User: The target is a TIGR04540 family protein from Clostridia: MRKVYKNPKELATCLKDLVDLYLDDLMTYEKLEEKVSKIVEANKNSIYKNEVINTKLANVLGDLRIDVINKIVKEKN

The starting nanobody, numbered sequentially along its chain, is: EVQLLESGGGLVQPGGSLRLSCAASGFPVRFFRMSWVRQAPGKGPEWVSAIEAGTGSTDYADSVKGRFTISRDNSKNTLYLQMNSLRAEDTAVYYCAKHRYSRPYIPRFRGQGTLVTVSS

Predicted starting complex, target first:
């Protein structure tokens, strides 16, 4: 799995697919937290603008996946 | 952790009514397709009803149409099955099921069930 993404659609798809494994009960929260944290750390400025997930990513992710990602990031800070 | 806890089963006479509850935790029910499945003694599982994520559109097995109503209360994170005009053939353990988010027609998790007995 690549850590740094320059294409916003590829980054959004990566995050979407990871969160879907968790929402489908195929990945534990702890493993999701580990994987998402690494991607967010490597791509923070591509994901967040003014502490909010940017619109291009949000349109792909949707509300539930955004809530999961934001929870992970908040708990790591 | 995903948990589903069914309740409301019991002994009821034919023609009677029961309301089953399924208290969900670890996920918001409104985002998932949810269903009721039942298993009569010595028989395989039988799908009863489903409610769609978001819209809340409902569907029913022919054997229960007009008698059973699936619903949810998003503020209580709870799924319900209202069962009216009960018959002996409705006797079964009733389970609620959480479906996958990415593939909504695949059930993934169910509770331990609640027993409904319809007998004179």
């Amino acid at each position: 799995m690549r850590k740094v993404y320059k294409n916003p659609k590829e980054l959004a798809t990566c995050l979407k697919d990871l969160v879907d494994l968790y929402l489908d009960d195929l990945m534990t929260y702890e493993k999701l937290e580990e994987k998402v944290s690494k991607i967010v750390e490597a791509n923070k400025n591509s994901i967040y603008k003014n502490e909010v997930i940017n619109t291009k990513l949000a349109n792909v992710l949707g509300d539930l996946r955004i809530d999961v990602i934001n929870k992970i990031v908040k708990e790591k800070n | 952790e995903v948990q589903l806890l069914e309740s409301g089963g019991g002994l009821v006479q034919p023609g009677g009514s029961l309301r089953l509850s399924c208290a969900a935790s670890g996920f918001p029910v409104r985002f998932f397709r949810m269903s009721w499945v039942r298993q009569a003694p010595g028989k395989g599982p039988e799908w009863v009803s489903a409610i769609e994520a978001g819209t809340g559109s409902t569907d029913y097995a022919d054997s229960v149409k007009g008698r059973f109503t699936i619903s949810r209360d998003n503020s209580k994170n709870t799924l319900y099955l209202q069962m009216n005009s009960l018959r002996a053939e409705d006797t079964a353990v009733y389970y609620c099921a959480k479906h996958r988010y990415s593939r909504p027609y695949i059930p993934r998790f169910r509770g331990q069930g609640t027993l409904v007995t319809v007998s004179s």

All structures and binding outcomes here are computed, with no experiment behind them.

Does the binder attach better after F31I?

Advisor: No, it is predicted to attach far less well. F31, in CDR1, rests against target L64, and with isoleucine there the complex has no reliable pose. A smaller, branched side chain may be a poor substitute for the flat ring.

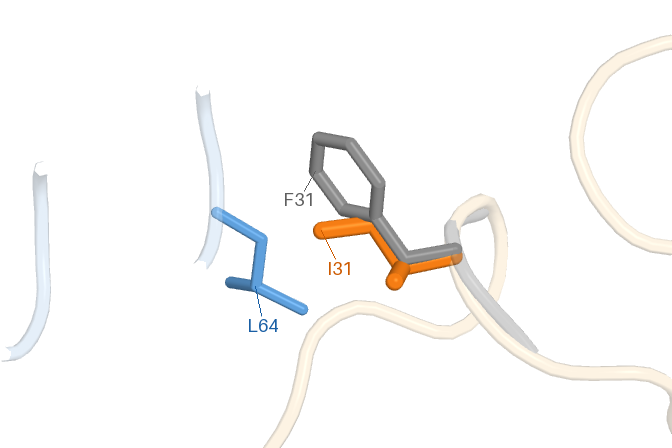
F31I near target L64, laid onto the earlier pose, with the old side chain gray, the new one orange and the target blue. Throughout, dashed lines are the polar contacts of just the one model drawn; the discussion ignores those that don't recur across predictions.

User: In the model, does R100H tighten or loosen the complex?

Advisor: It loosens the modelled complex. R100, in CDR3, forms a salt bridge with target D24, whereas the shorter, mostly neutral histidine only lies against it. The pose also shifts, and binder R108 loses its hydrogen bond and packing with target D25.

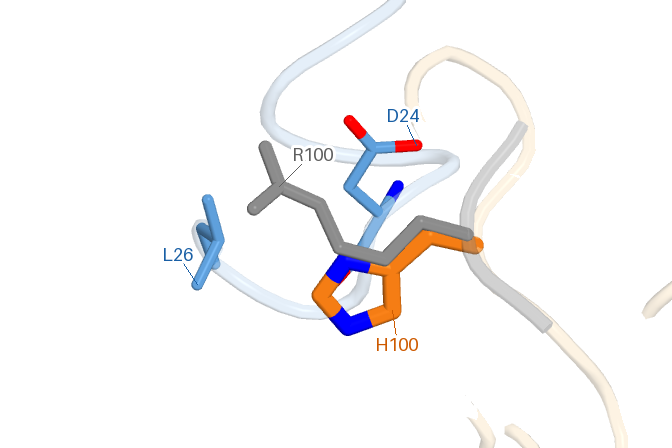
R100H beside target D24 and L26.

User: What is your best estimate of how F31I+Y101T affects binding?

Advisor: It weakens it greatly, by this estimate. Binder Y101 normally sits against target L23, L64 and R65, its backbone hydrogen bonded to D24, but this variant cannot be placed with confidence. F31I alone does the same, so the effect of Y101T is unclear.

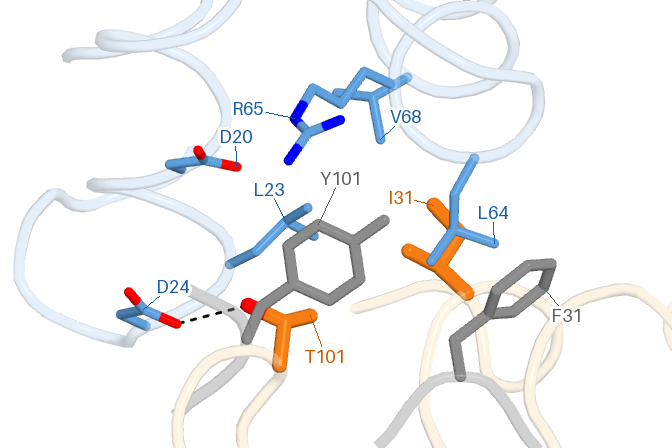
F31I+Y101T with target D20, L23, D24, L64, R65 and V68.

User: Is F32L worth synthesizing for tighter binding?

Advisor: No, it is expected to bind far worse. The binder's F32 ring contacts target L23 and L64, and leucine leaves no dependable pose. Being hydrophobic is apparently not enough here.

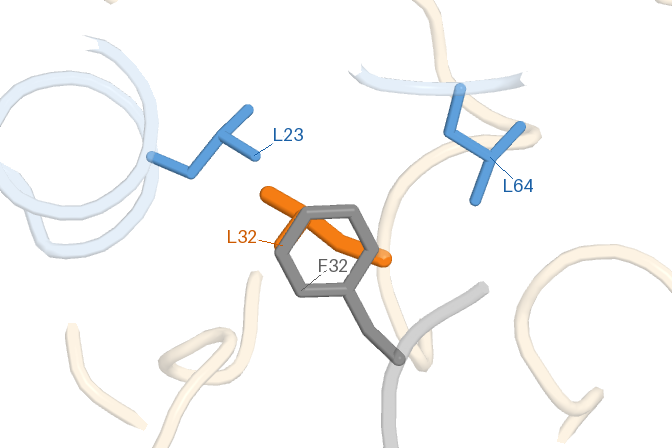
F32L beside target L23 and L64.

User: Does R30E weaken or strengthen binding?

Advisor: It strengthens predicted binding and becomes the best design so far. Binder R30 has no stable contact, while E30 grazes target L64 and K71. The pose shifts: binder P28, F31 and F32 leave L64, P28 meets K71, and F31 settles against target D67 and V68. A negative charge plausibly lets CDR1 sit nearer the positive K71.

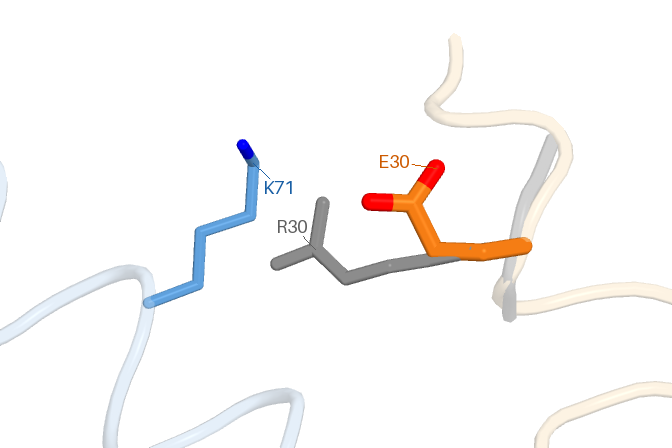
R30E near target K71, with the old binder laid onto the new pose.

User: With R30E kept, does P28Y+F31E strengthen the binder's hold?

Advisor: No, predicted binding gets much weaker. Y28 keeps proline's contact with target K71, adds Y29 and hydrogen bonds to E75. E31 hydrogen bonds to target Y22, forms a salt bridge with K71 and still touches V68, but gives up D67. The new polar bonds may not repay the loss of proline's rigidity or phenylalanine's ring, though this variant cannot separate the two.

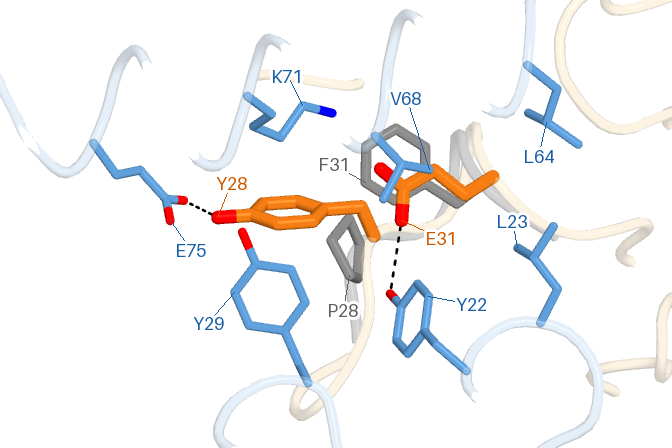
P28Y+F31E with target Y22, Y29, V68, K71 and E75.

User: Does the binder attach better after K98N+R108D?

Advisor: No, it attaches far less well in the prediction. Binder K98 and R108 both form salt bridges with target D25, and without them no convincing pose emerges. Removing one positive charge and reversing the other probably leaves this aspartate facing repulsion.

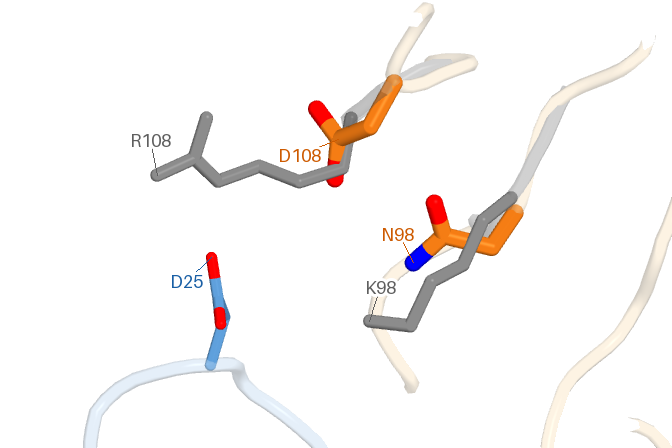
K98N+R108D around target D25.

User: Does R100N+F109K tighten or loosen the modelled complex?

Advisor: It loosens it in the model. N100 lies against target D24, as arginine does in this pose, while K109 loses phenylalanine's faint contact with target D25. Binder R108 also loses its salt bridge to D25. Either mutation could be responsible.

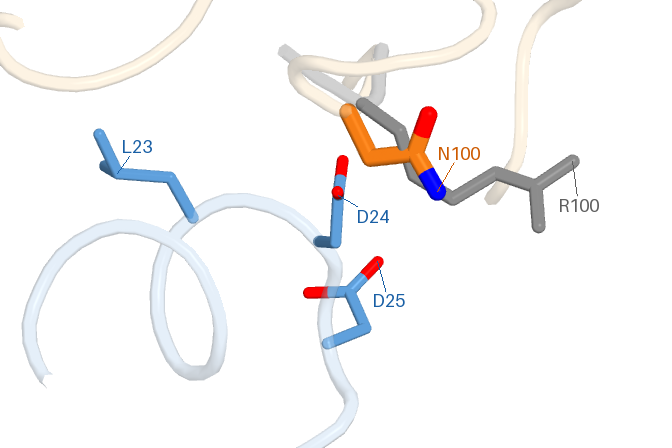
R100N beside target L23, D24 and D25.

User: Would you estimate that F109R strengthens, weakens or preserves binding?

Advisor: It preserves it, by this estimate, and F109 stays. Arginine loses the light touch on target D25 at no apparent cost. That hints that R100N is the costlier half of R100N+F109K, although arginine is an imperfect stand-in for lysine.

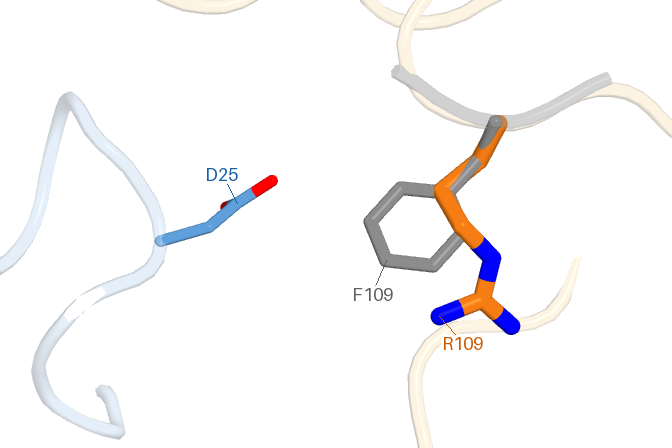
F109R near target D25.

User: If I want tighter binding, is S102H worth making?

Advisor: Likely yes: it is predicted to bind better and is carried forward. Like serine, H102 hydrogen bonds to target D24 through both backbone and side chain, and it also presses against target D20 and D24. Binder Y101 gains packing against target R65. The ring seems to add contact without sacrificing the polar bonds.

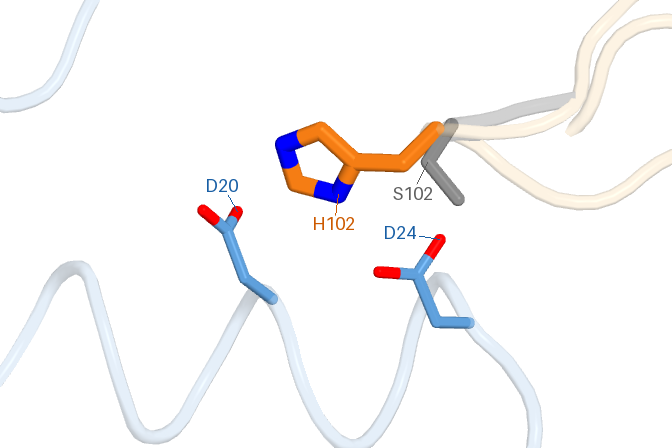
S102H beside target D20 and D24.

User: Does H102R weaken or strengthen binding?

Advisor: It weakens predicted binding sharply. Arginine forms salt bridges with target D20 and D24, but neighbouring binder Y101 stops packing against target L64 and R65. Matching the charges may cost more than it earns when a long side chain disturbs its neighbour.

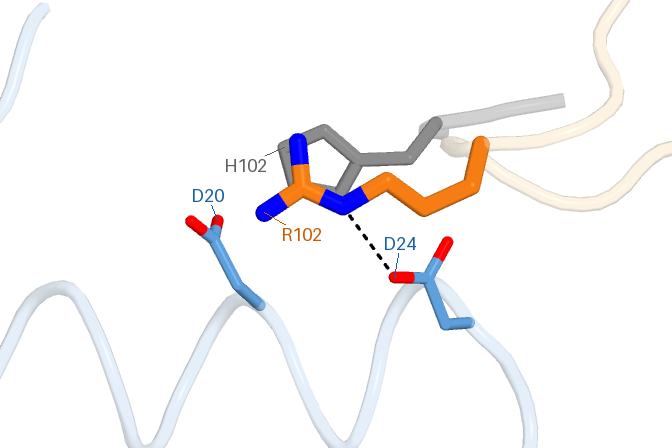
H102R beside target D20 and D24.

User: Does H102Y strengthen the hold on the target?

Advisor: No, computed binding gets far weaker. Tyrosine hydrogen bonds to target D20 and R65 but lacks histidine's side-chain bond to D24. Binder Y101 loses its backbone bond to D24, along with its hydrogen bond and packing with R65. As with arginine, a large residue here appears to unsettle Y101.

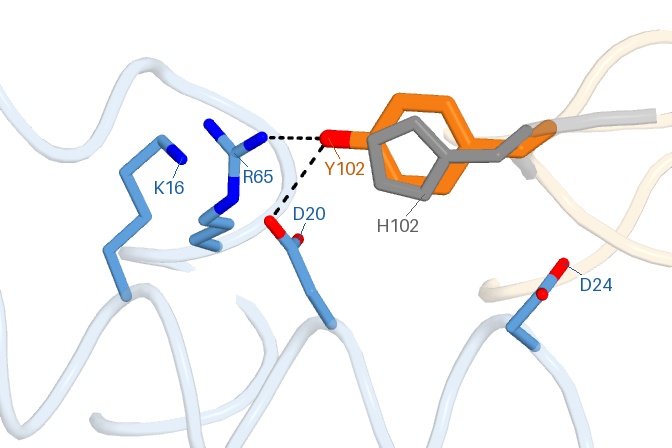
H102Y with target K16, D20, D24 and R65.

User: After F32H+H102S, does the binder attach better?

Advisor: Yes, it is predicted to attach better and becomes the best design so far. H32 keeps the ring contacts with target Y22 and L23 and adds a hydrogen bond to Y22. S102 keeps both bonds to target D24 but loses histidine's packing. Binder E30 gains a salt bridge to target K71, while binder P28 and F109 settle against target Y29 and D25, respectively. In exchange, binder Y101 lets go of target R65, and binder R108 loses its D25 salt bridge.

With serine restored, this design differs from the R30E variant only by F32H and ranks above it, so F32H itself appears helpful.

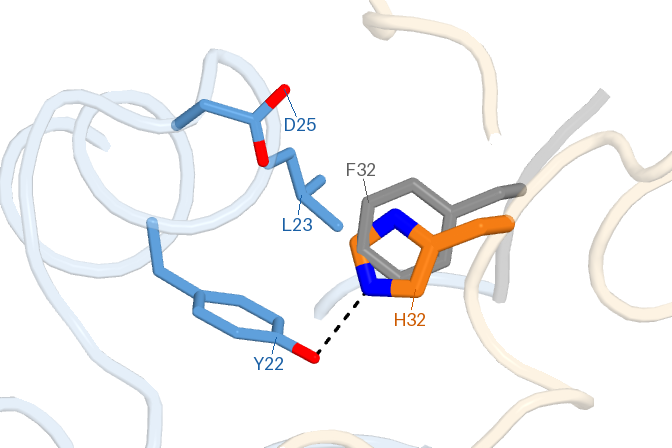
F32H beside target Y22, L23 and D25.

User: On that design, does F31W tighten or loosen the modelled complex?

Advisor: It loosens it greatly in the model. Binder F31 fits against target D67, V68 and K71, whereas tryptophan gives no trustworthy pose. The double ring may be too large, and with isoleucine also faring badly, shape seems to matter.

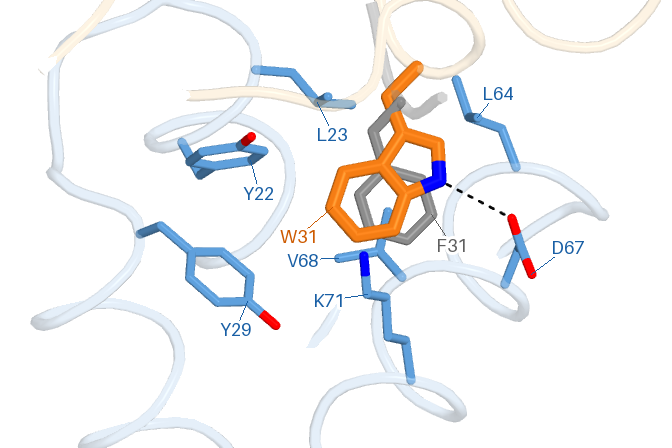
F31W among target residues including D67, V68 and K71.

User: What is your estimate for F109Y?

Advisor: It preserves binding, by this estimate, so F109 stays. Either ring rests against target D25, and the added hydroxyl finds no partner on the target.

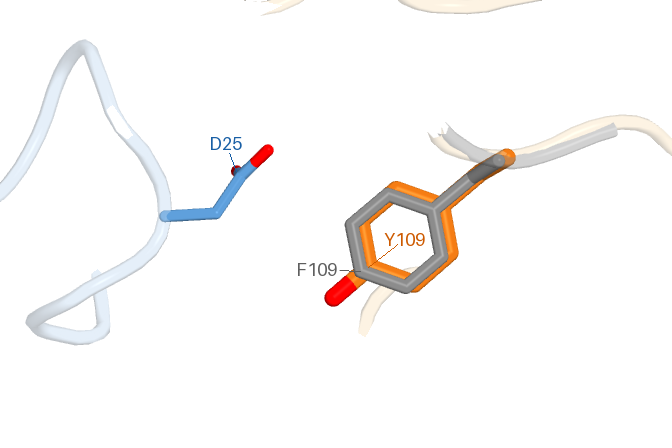
F109Y beside target D25.

User: Is H32W worth synthesizing for a tighter binder?

Advisor: No, it is expected to bind far worse. Binder H32 nestles against target Y22 and L23 and hydrogen bonds to Y22, while tryptophan leaves the pose uncertain. This spot probably needs a compact ring.

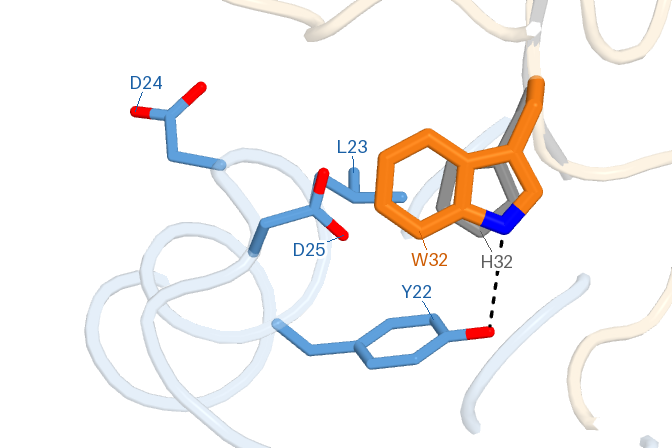
H32W with target Y22, L23, D24 and D25.

User: On the best design so far, does R100H weaken or strengthen binding?

Advisor: It greatly weakens predicted binding. R100 lies along target D24 and D25, which histidine only brushes. No salt bridge is at stake this time, so arginine's reach, and perhaps its general attraction to the acidic patch, may be what counts.

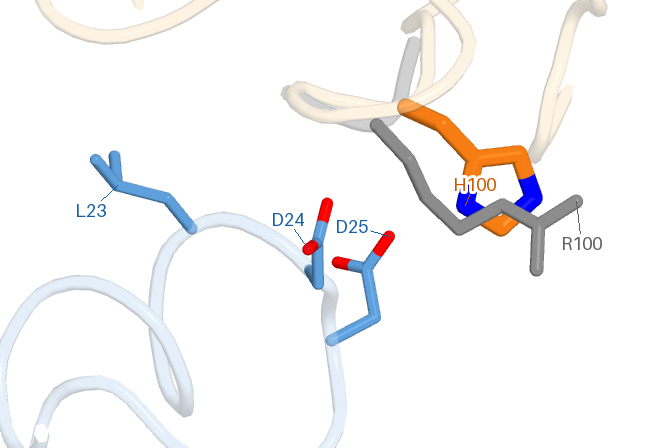
R100H beside target L23, D24 and D25.

User: Does G26Q strengthen the binder's hold?

Advisor: No, predicted binding stays roughly level, and G26 remains. Glycine and glutamine both just skim target Y29, suggesting a position at the rim of the interface.

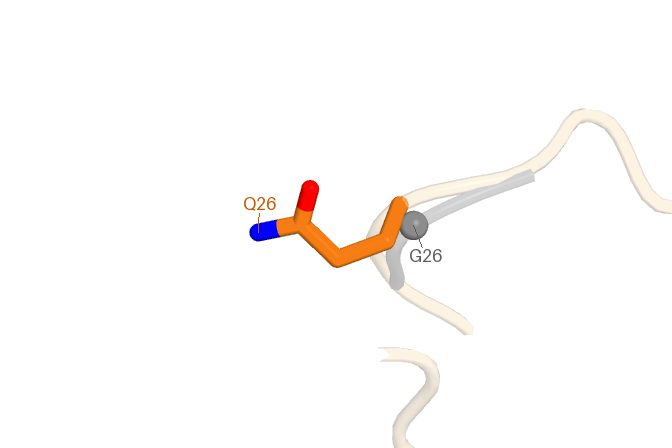
G26Q, with no target residue close enough to be drawn.

User: Does the binder attach better after P28S?

Advisor: No, it is predicted to attach far less well. Serine hydrogen bonds to target K71 and, through its backbone, to target Y22. However, proline's packing against target Y29 and K71 disappears, as does binder E30's salt bridge to K71. The new bonds seem a poor exchange.

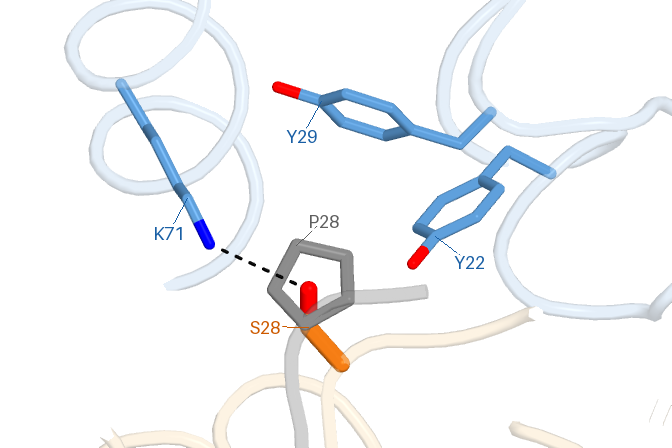
P28S beside target Y22, Y29 and K71.

User: Which design is best overall?

Advisor: The one carrying R30E+F32H, which ranks far above the start and has a confidently predicted interface: EVQLLESGGGLVQPGGSLRLSCAASGFPVEFHRMSWVRQAPGKGPEWVSAIEAGTGSTDYADSVKGRFTISRDNSKNTLYLQMNSLRAEDTAVYYCAKHRYSRPYIPRFRGQGTLVTVSS

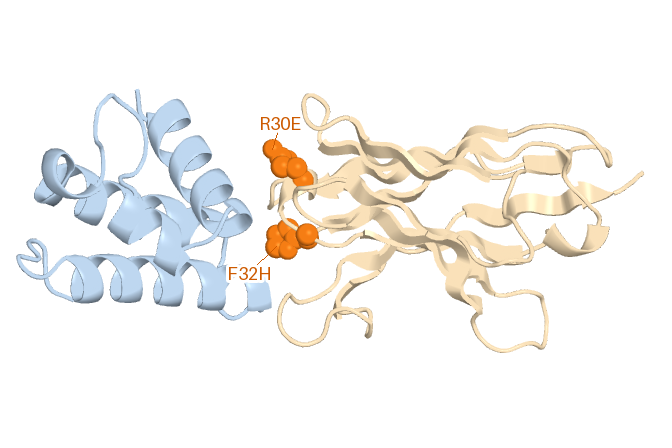
The whole final complex, with the target pale blue, the binder pale orange and the R30E and F32H side chains as orange spheres.

User: What does this target want from a binder?

Advisor: In CDR1, the predictions favor compact rings and a complementary charge: P28 against target Y29 and K71, E30 paired with K71, F31 against target D67, V68 and K71, and H32 hydrogen bonded to target Y22. In CDR2, A53 touches target L64.

In CDR3, they favor positive and hydrogen-bonding residues facing the target's acidic D24 and D25. Binder K98 pairs with D25, R100 lies along both, and S102 bonds to D24, a job histidine also does well when binder F32 is present. Binder Y101 covers target L23 and L64 while its backbone bonds to L23 and D24. Binder positions 26 and 109 tolerate the single mutations tried, without gain.

The predictions argue against tryptophan or branched aliphatic residues at binder positions 31 and 32, arginine or tyrosine at 102, shortening R100, and removing the positive charges at 98 and 108 together. They also disfavor new hydrogen bonds or salt bridges that come at the expense of the P28 or F31 rings.